Q: How does a binder grip a patch where acidic and basic side chains sit beside prolines, small hydrophobic groups and exposed backbone? That is the problem posed by this putative acetyltransferase from Actinomycetes.

The target: MPTAPTPVVLEGRLVRLEPLSTAHVPALFAAGGRDEEVWRHLSAPTPQTEDDLRAIVTARLADAARGHRLPLAVLDRASTAAIGTTNLHSWDVRTGRIEIGGSWLGRRWWRTGANREAKLLLMAHAFDTLGFTEIRWRVDAANTRSRQAVTRLGARPANPAAASSASHGLLHYTLPATTWPATRTRLTADR

The starting nanobody: QVQLQESGGGLVQAGGSLRLSCAASGRTFSLYAMGWYRQAPGKERELVATITSSGLQLYADSVRGRFTIARDNAKNTVYLQMNSLNPEDTAVYYCNAIRYDRSGTTADEYWGQGTQVTVSS

A model of the two together, with the target as the first chain:
């Protein structure tokens, strides 16, 4: 049976993932505050101040205290600054399912390999360390960038007919553990 | 010191609407993030909605699209408009006010005594 996530540090070549805290707020705000494109498809509105972002982070930490989410800060290793967040959430050890979501990086780090490595670290942790058998994403149908990103990770729509015609609403993408070794090899080679 | 008084709770049929109000006494209401939390019997208190001092609105997923939080700084009042209510919304609803210091640590936090909302099927 898989193990429920607990606070962890995951270290890569480009990024480090560590448990989210309010201490990350100033750097996170510098990375993605006020930037409508970063927040466009997220459930929270674009923060206009550090206190706005602190409220967002505090709400996420309250969910974590309830035991159903592990929020992580993504740090750029070169500068050690927090540059975004991601989450493990909605896990069920009985079914072996876990979700990744609520992910954002400041726009400066888009297309730099940071997101790919953050996902690689999380997927390896979920599959190889925790023993989950399926990773899921919920993606807004209008969020073309995220749909393409999860597809490049090897995830496929749970309902392909709905995904091919959808222009709004949430789509579910899934990646089974049986395809993870091939995905891991491909993503690791592209580093 | 800030004191918070909720009003507007009551019994409503499923699909109905209620508007909760929270009146704050004290200085500098505009500096506080205001929020609504709820607690159903046997469950932990959970965030329903927050509106920051700058006006940023946050909602729990379970109420997004159905509930609206708003503030009126001139009247020192925060509101929660609740539409399309269902029995799972039955809870005591609490008003909260929080302010942070310059280091980002909680400077002040206040709670109201709560108002009961009951949604019948």
């Amino acid at each position: 049976m898989p193990t429920a996530p607990t606070p962890v540090v995951l270290e890569g070549r480009l990024v480090r993932l560590e448990p989210l805290s309010t201490a990350h707020v100033p750097a996170l705000f510098a990375a993605g505050g006020r930037d409508e494109e970063v927040w466009r498809h997220l459930s929270a509105p674009t923060p206009q101040t550090e206190d706005d972002l602190r409220a967002i982070v505090t709400a996420r930490l309250a969910d974590a205290a309830r035991g159903h989410r592990l929020p992580l800060a993504v740090l750029d290793r070169a500068s050690t600054a927090a540059i975004g967040t991601t989450n493990l959430h909605s896990w069920d050890v009985r079914t072996g399912r876990i979700e990744i979501g609520g992910s954002w990086l400041g726009r400066r780090w888009w297309r730099t390999g940071a997101n790919r490595e953050a996902k690689l670290l999380l997927m390896a942790h979920a599959f190889d360390t925790l023993g989950f058998t399926e990773i899921r994403w919920r993606v807004d149908a209008a969020n073309t960038r995220s749909r393409q990103a999860v597809t490049r990770l090897g995830a496929r729509p749970a309902n392909p007919a709905a995904a091919s015609s959808a222009s709004h609403g949430l789509l579910h993408y899934t990646l089974p553990a049986t395809t993870w070794p091939a995905t891991r090899t491909r993503l690791t080679a592209d580093r | 010191q800030v004191q918070l008084q909720e009003s507007g709770g009551g019994l409503v049929q499923a699909g109905g609407s209620l508007r909760l109000s929270c009146a704050a006494s004290g200085r500098t209401f505009s500096l506080y993030a205001m929020g609504w939390y709820r607690q159903a019997p046997g469950k932990e208190r959970e965030l329903v909605a927050t509106i920051t001092s700058s006006g940023l609105q946050l909602y729990a997923d379970s109420v997004r699209g159905r509930f609206t939080i708003a503030r009126d700084n001139a009247k020192n009042t925060v509101y929660l408009q609740m539409n399309s209510l269902n029995p799972e919304d039955t809870a005591v609803y609490y008003c909260n006010a929080i302010r942070y210091d310059r280091s980002g640590t909680t400077a002040d936090e206040y709670w109201g005594q709560g108002t009961q909302v009951t949604v019948s099927s």

A: All the structures and binding effects here come from computer prediction, not laboratory measurement. Numbering is sequential along each chain, with no antibody scheme.

In the binder's CDR2, T52 and S54 hydrogen-bond to target D52, while L56 and L58 supply nonpolar contacts. Y100 in CDR3 lies against target R54. From the framework, E46 forms a salt bridge with target R66, and R64 hydrogen-bonds to the backbone of target S43. Each step makes substitutions in the template, the best binder so far.

Q: How's binding affected by T52Y/G104W?

A: Very negatively, the prediction says. Binder T52 loses the small side chain that bonds to target D52, and G104, which grazes target R54, becomes bulky. No reliable pose emerges, and neither substitution can be singled out.

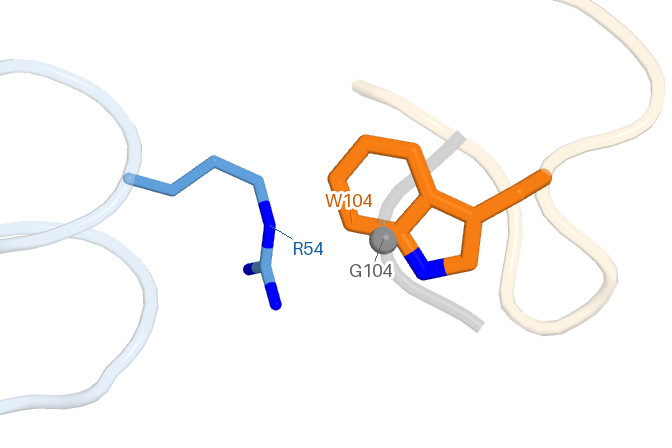
G104W overlaid on the template's pose near target R54, with the old residue gray, the new orange and the target's blue. Each close-up shows one of several predicted models, with close polar atoms joined by dashes; the description keeps to bonds found in a majority of the models.

Q: Is binding impaired by T52H/Q57F?

A: Yes, predicted binding is badly impaired, with no dependable pose. Binder Q57 only brushes target P45, so replacing T52 again is the likelier cause, though that is an inference.

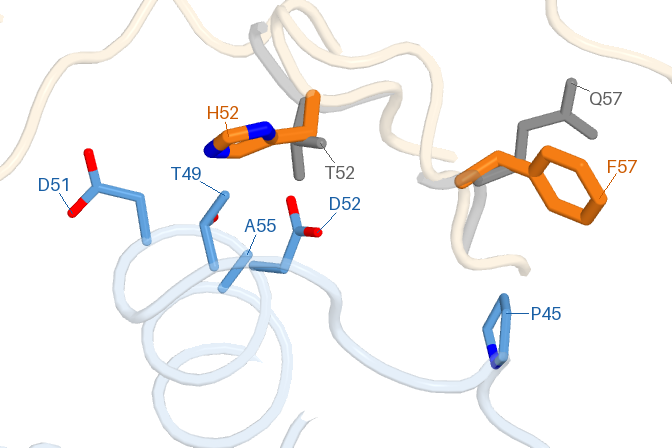
T52H/Q57F overlaid on the template's pose near target P45 and D52.

Q: How is the thermodynamic favourability of binding affected by L58F?

A: It is predicted to drop steeply. The binder's leucine nestles against target A44, A55 and I56. The variant cannot be placed confidently; perhaps a rigid ring fits poorly there.

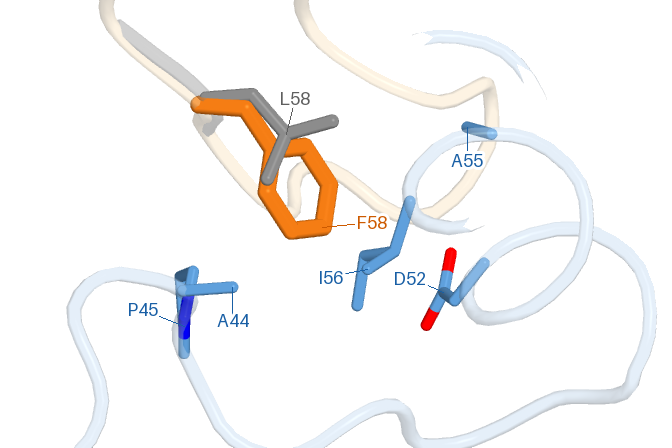
L58F overlaid on the template's pose near target A44, A55 and I56.

Q: Can you tell me whether L56V/G104E improves or worsens binding?

A: It greatly worsens modelled binding and leaves the pose uncertain. Valine may fall short of target P45 and D52, which the leucine reaches, but the new charge in CDR3 could also be responsible.

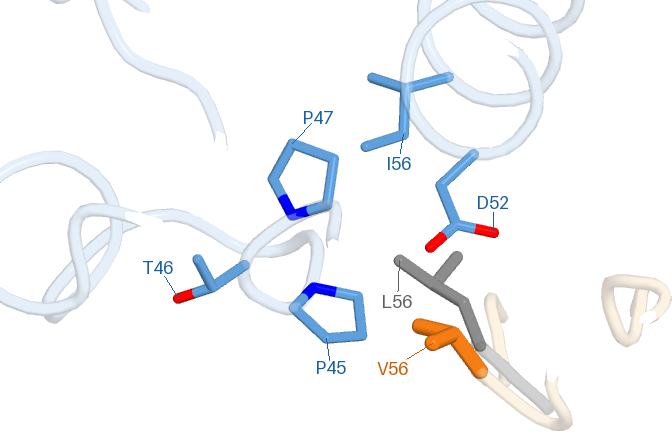
L56V overlaid on the template's pose near target P45 and D52.

Q: How's binding affected by Y100N?

A: Very negatively, as computed. The binder's tyrosine offers target R54 a broad aromatic surface that asparagine presumably cannot replace. No trustworthy pose is available to confirm that.

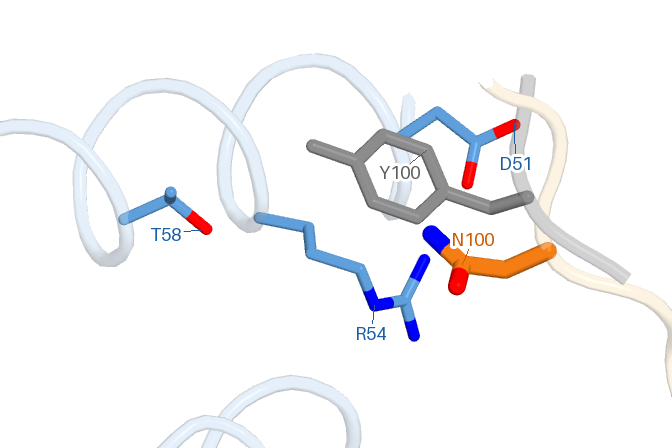
Y100N with target D51, R54 and T58.

Q: Is binding impaired by Y100R?

A: Yes, severely in the prediction, again without a settled pose. Arginine is long, but would put positive charge beside target R54. Both replacements suggest that the ring matters.

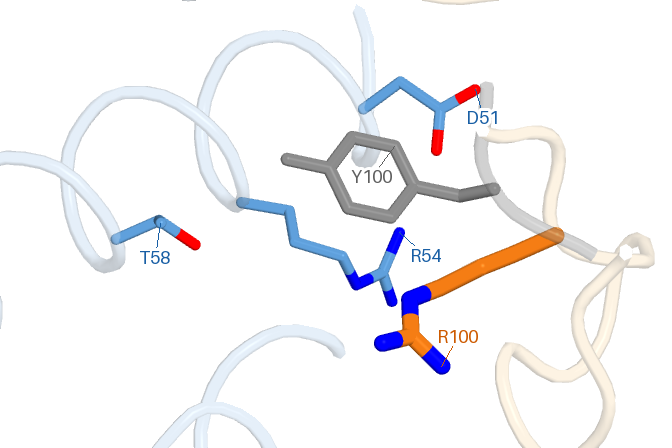
Y100R with target D51, R54 and T58.

Q: What happens to the favourability of binding with L56W/Y100Q?

A: It is expected to go down. Binder W56 keeps the leucine's contacts and adds target P47, I56 and a hydrogen bond to the T46 backbone, while Q100 still meets target R54. However, binder E46 loses its salt bridge to target R66, and L58 loses target A55. The starting nanobody remains the template.

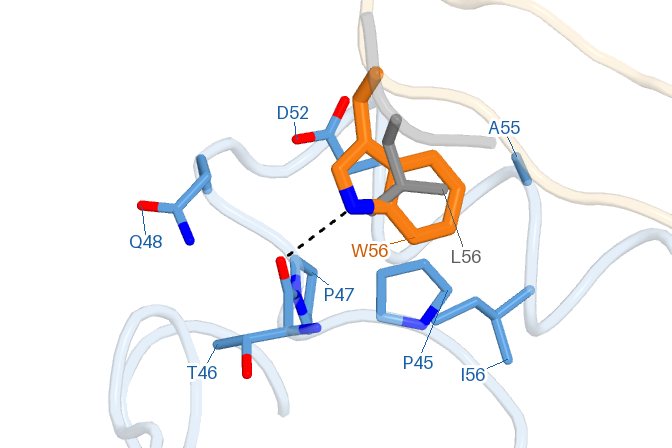
L56W with target P45, T46, P47 and I56.

Q: Does L56W alone improve or worsen binding?

A: It improves predicted binding and enters the template. The indole spreads over target P45, P47, D52 and I56, and its NH can bond to the target's T46 backbone, which leucine's side chain cannot do. The backbone of binder G104 also gains a hydrogen bond to target T22. The same R66 and A55 contacts disappear, so the previous setback points to Y100Q.

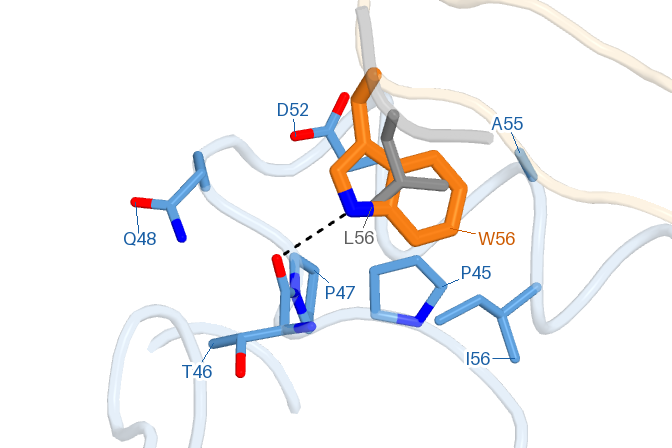
L56W with target P45, T46, P47, D52 and I56.

Q: How's binding affected by A33S?

A: Positively, by prediction, so S33 is carried forward. Neither residue at this CDR1 position touches the target consistently, so contacts don't explain the gain.

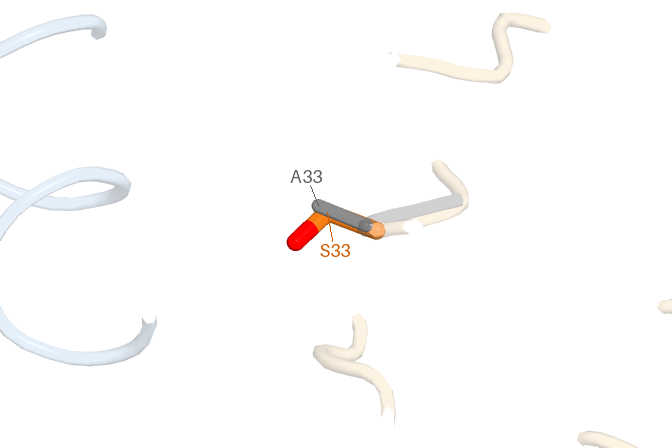
A33S, with no target residue close enough to draw.

Q: Is binding impaired by G104R/A107T?

A: Not at all; modelled binding is enhanced, and both join the template. Binder G104 skims target T22 and R54, whereas neither new residue makes a lasting contact. Binder Y100 loses a hydrogen bond to target T58, and binder R102 approaches the similarly charged target R54. None of this accounts for the improvement, and neither substitution can take sole credit.

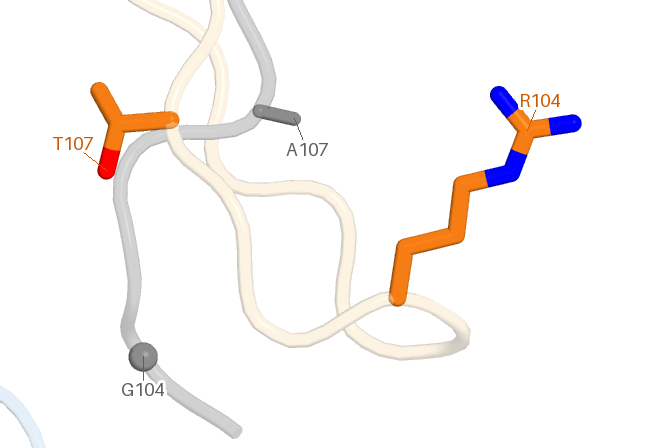
G104R/A107T, with the old binder overlaid on the new pose and no target residue nearby.

Q: How is the thermodynamic favourability of binding affected by S54Y/L58M?

A: It falls sharply in the prediction, and no convincing pose remains. Binder S54 bonds to target D52 and L58 rests on target A44; disturbing either might be enough.

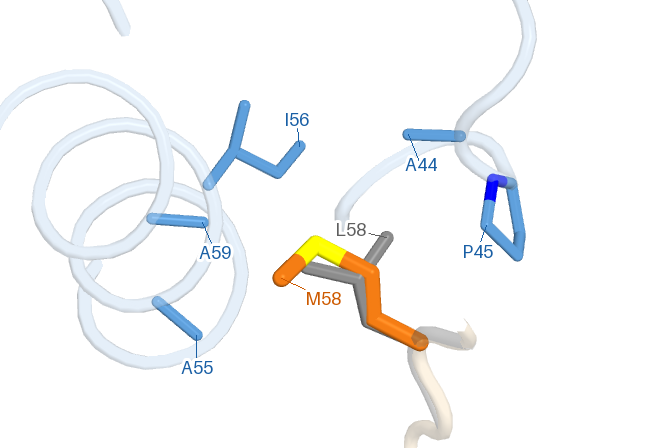
L58M overlaid on the template's pose near target A44, A55 and I56.

Q: Can you tell me whether S53H improves or worsens binding?

A: It worsens computed binding. The binder's serine hardly reaches target D51, whereas histidine presses against it and forms a hydrogen bond. Binder T52 also settles against target D52, but S54 loses its bond to that aspartate, apparently a poor trade.

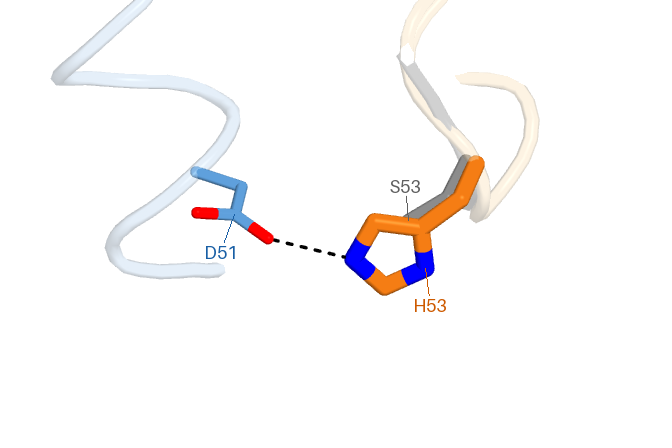
S53H with target D51.

Q: How's binding affected by W56N?

A: Very negatively, according to the prediction, with no clear pose. The binder's tryptophan covers target P45, T46, P47, D52 and I56. Asparagine can also donate a hydrogen bond, so the missing ingredient is probably the ring's reach and surface.

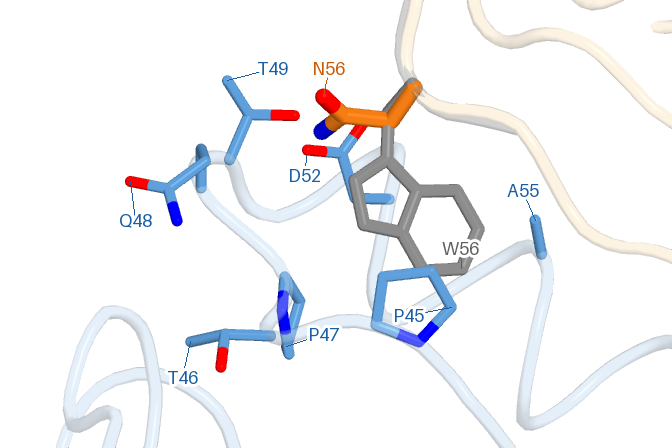
W56N overlaid on the template's pose near target P45, T46 and P47.

Q: Is binding impaired by S54I?

A: Yes, it is predicted to suffer heavily, and the pose is unresolved. Isoleucine has no hydroxyl to offer target D52 and would set a branched hydrocarbon beside its charge, a plausible reason for the loss.

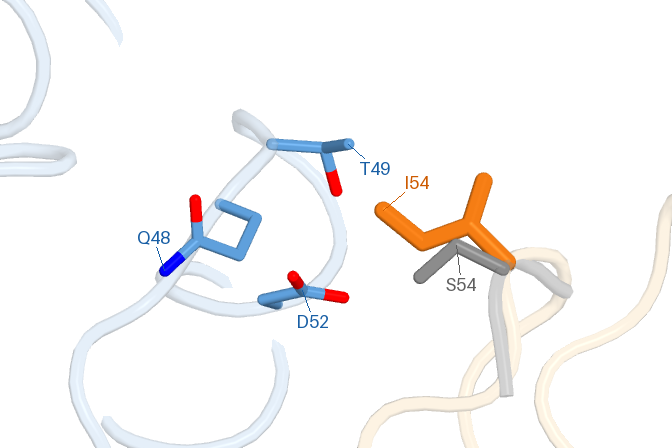
S54I overlaid on the template's pose near target Q48, T49 and D52.

Q: How does the favourability of binding change with Q57A/D101G?

A: It goes down, as modelled. Binder position 57 still brushes target P45, and 101 still has no persistent contact. Elsewhere, binder R64 loses its bond to the target's S43 backbone, which may outweigh T52 resting against target D52 and R102 parting from target R54. The two substitutions' effects can't be separated.

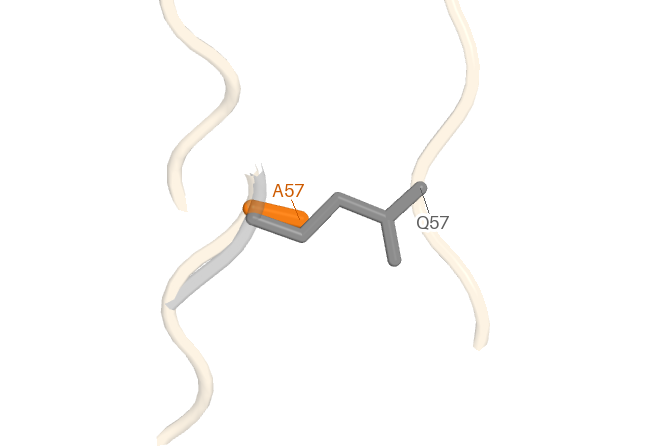
Q57A, with no target residue close enough to draw.

Q: Does L58R/R102Y improve or worsen binding?

A: It makes predicted binding much worse, with no reliable pose. L58R brings charge to the nonpolar contact with target A44, while R102Y removes a salt bridge to target E50. Either could be costly.

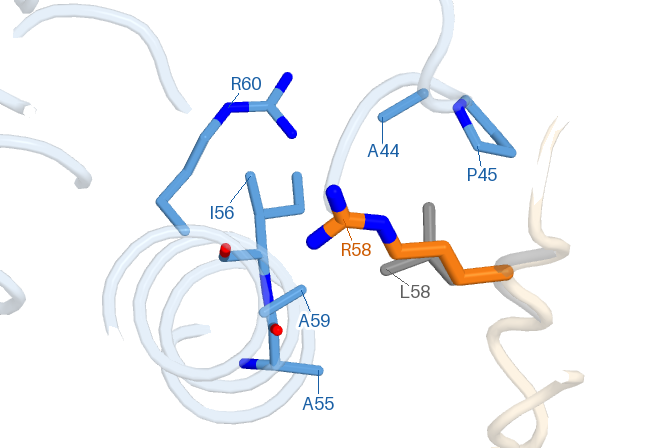
L58R overlaid on the template's pose near target A44, I56 and R60.

Q: How's binding affected by S53E?

A: Negatively, in the prediction. Where the binder's serine only grazes target D51, glutamate lies against it, and the two negative charges probably repel.

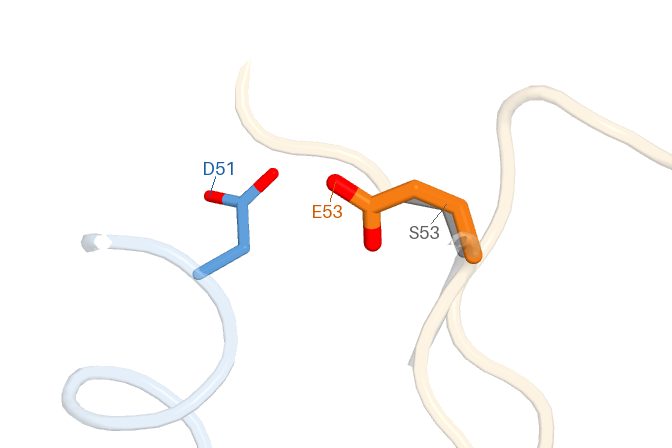
S53E with target D51.

Q: Which design comes out best overall?

A: The one carrying A33S/L56W/G104R/A107T, predicted to bind far better than the starting nanobody, in a confidently modelled pose.

Its sequence: QVQLQESGGGLVQAGGSLRLSCAASGRTFSLYSMGWYRQAPGKERELVATITSSGWQLYADSVRGRFTIARDNAKNTVYLQMNSLNPEDTAVYYCNAIRYDRSRTTTDEYWGQGTQVTVSS

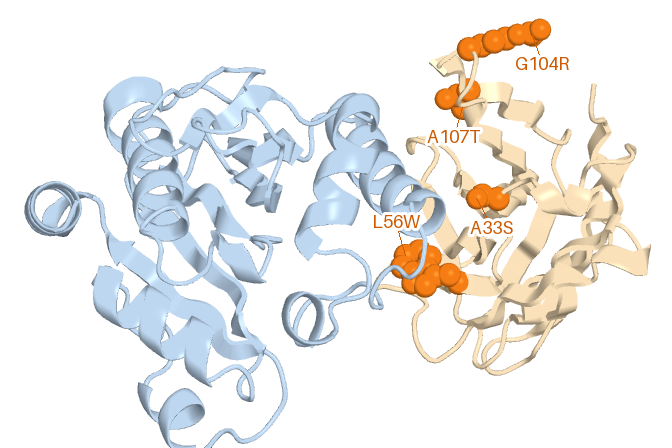
The final complex, with the target pale blue, the binder pale orange and the A33S/L56W/G104R/A107T side chains as orange spheres.

Q: So what does this target want from a binder?

A: The predictions favour an interface centred on CDR2: small hydroxyl side chains at binder 52 and 54 for target D52, tryptophan at 56 to cover the target's P45–P47 loop and bond to its backbone, and leucine at 58 against target A44. In CDR3 they favour tyrosine at 100 against target R54.

Around that core, binder R102 pairs with target E50, R64 bonds to the target's S43 backbone, and binder E44 now supplies the salt bridge to target R66. Binder S33 and the R104/T107 pair are also favoured, for reasons the contacts don't reveal.

On the binder, the predictions discourage histidine or glutamate at 53, isoleucine at 54, a small polar residue at 56, phenylalanine at 58 and losing the ring at 100. Rings at 52 and charge at 58 look risky too, although they appear only alongside other substitutions.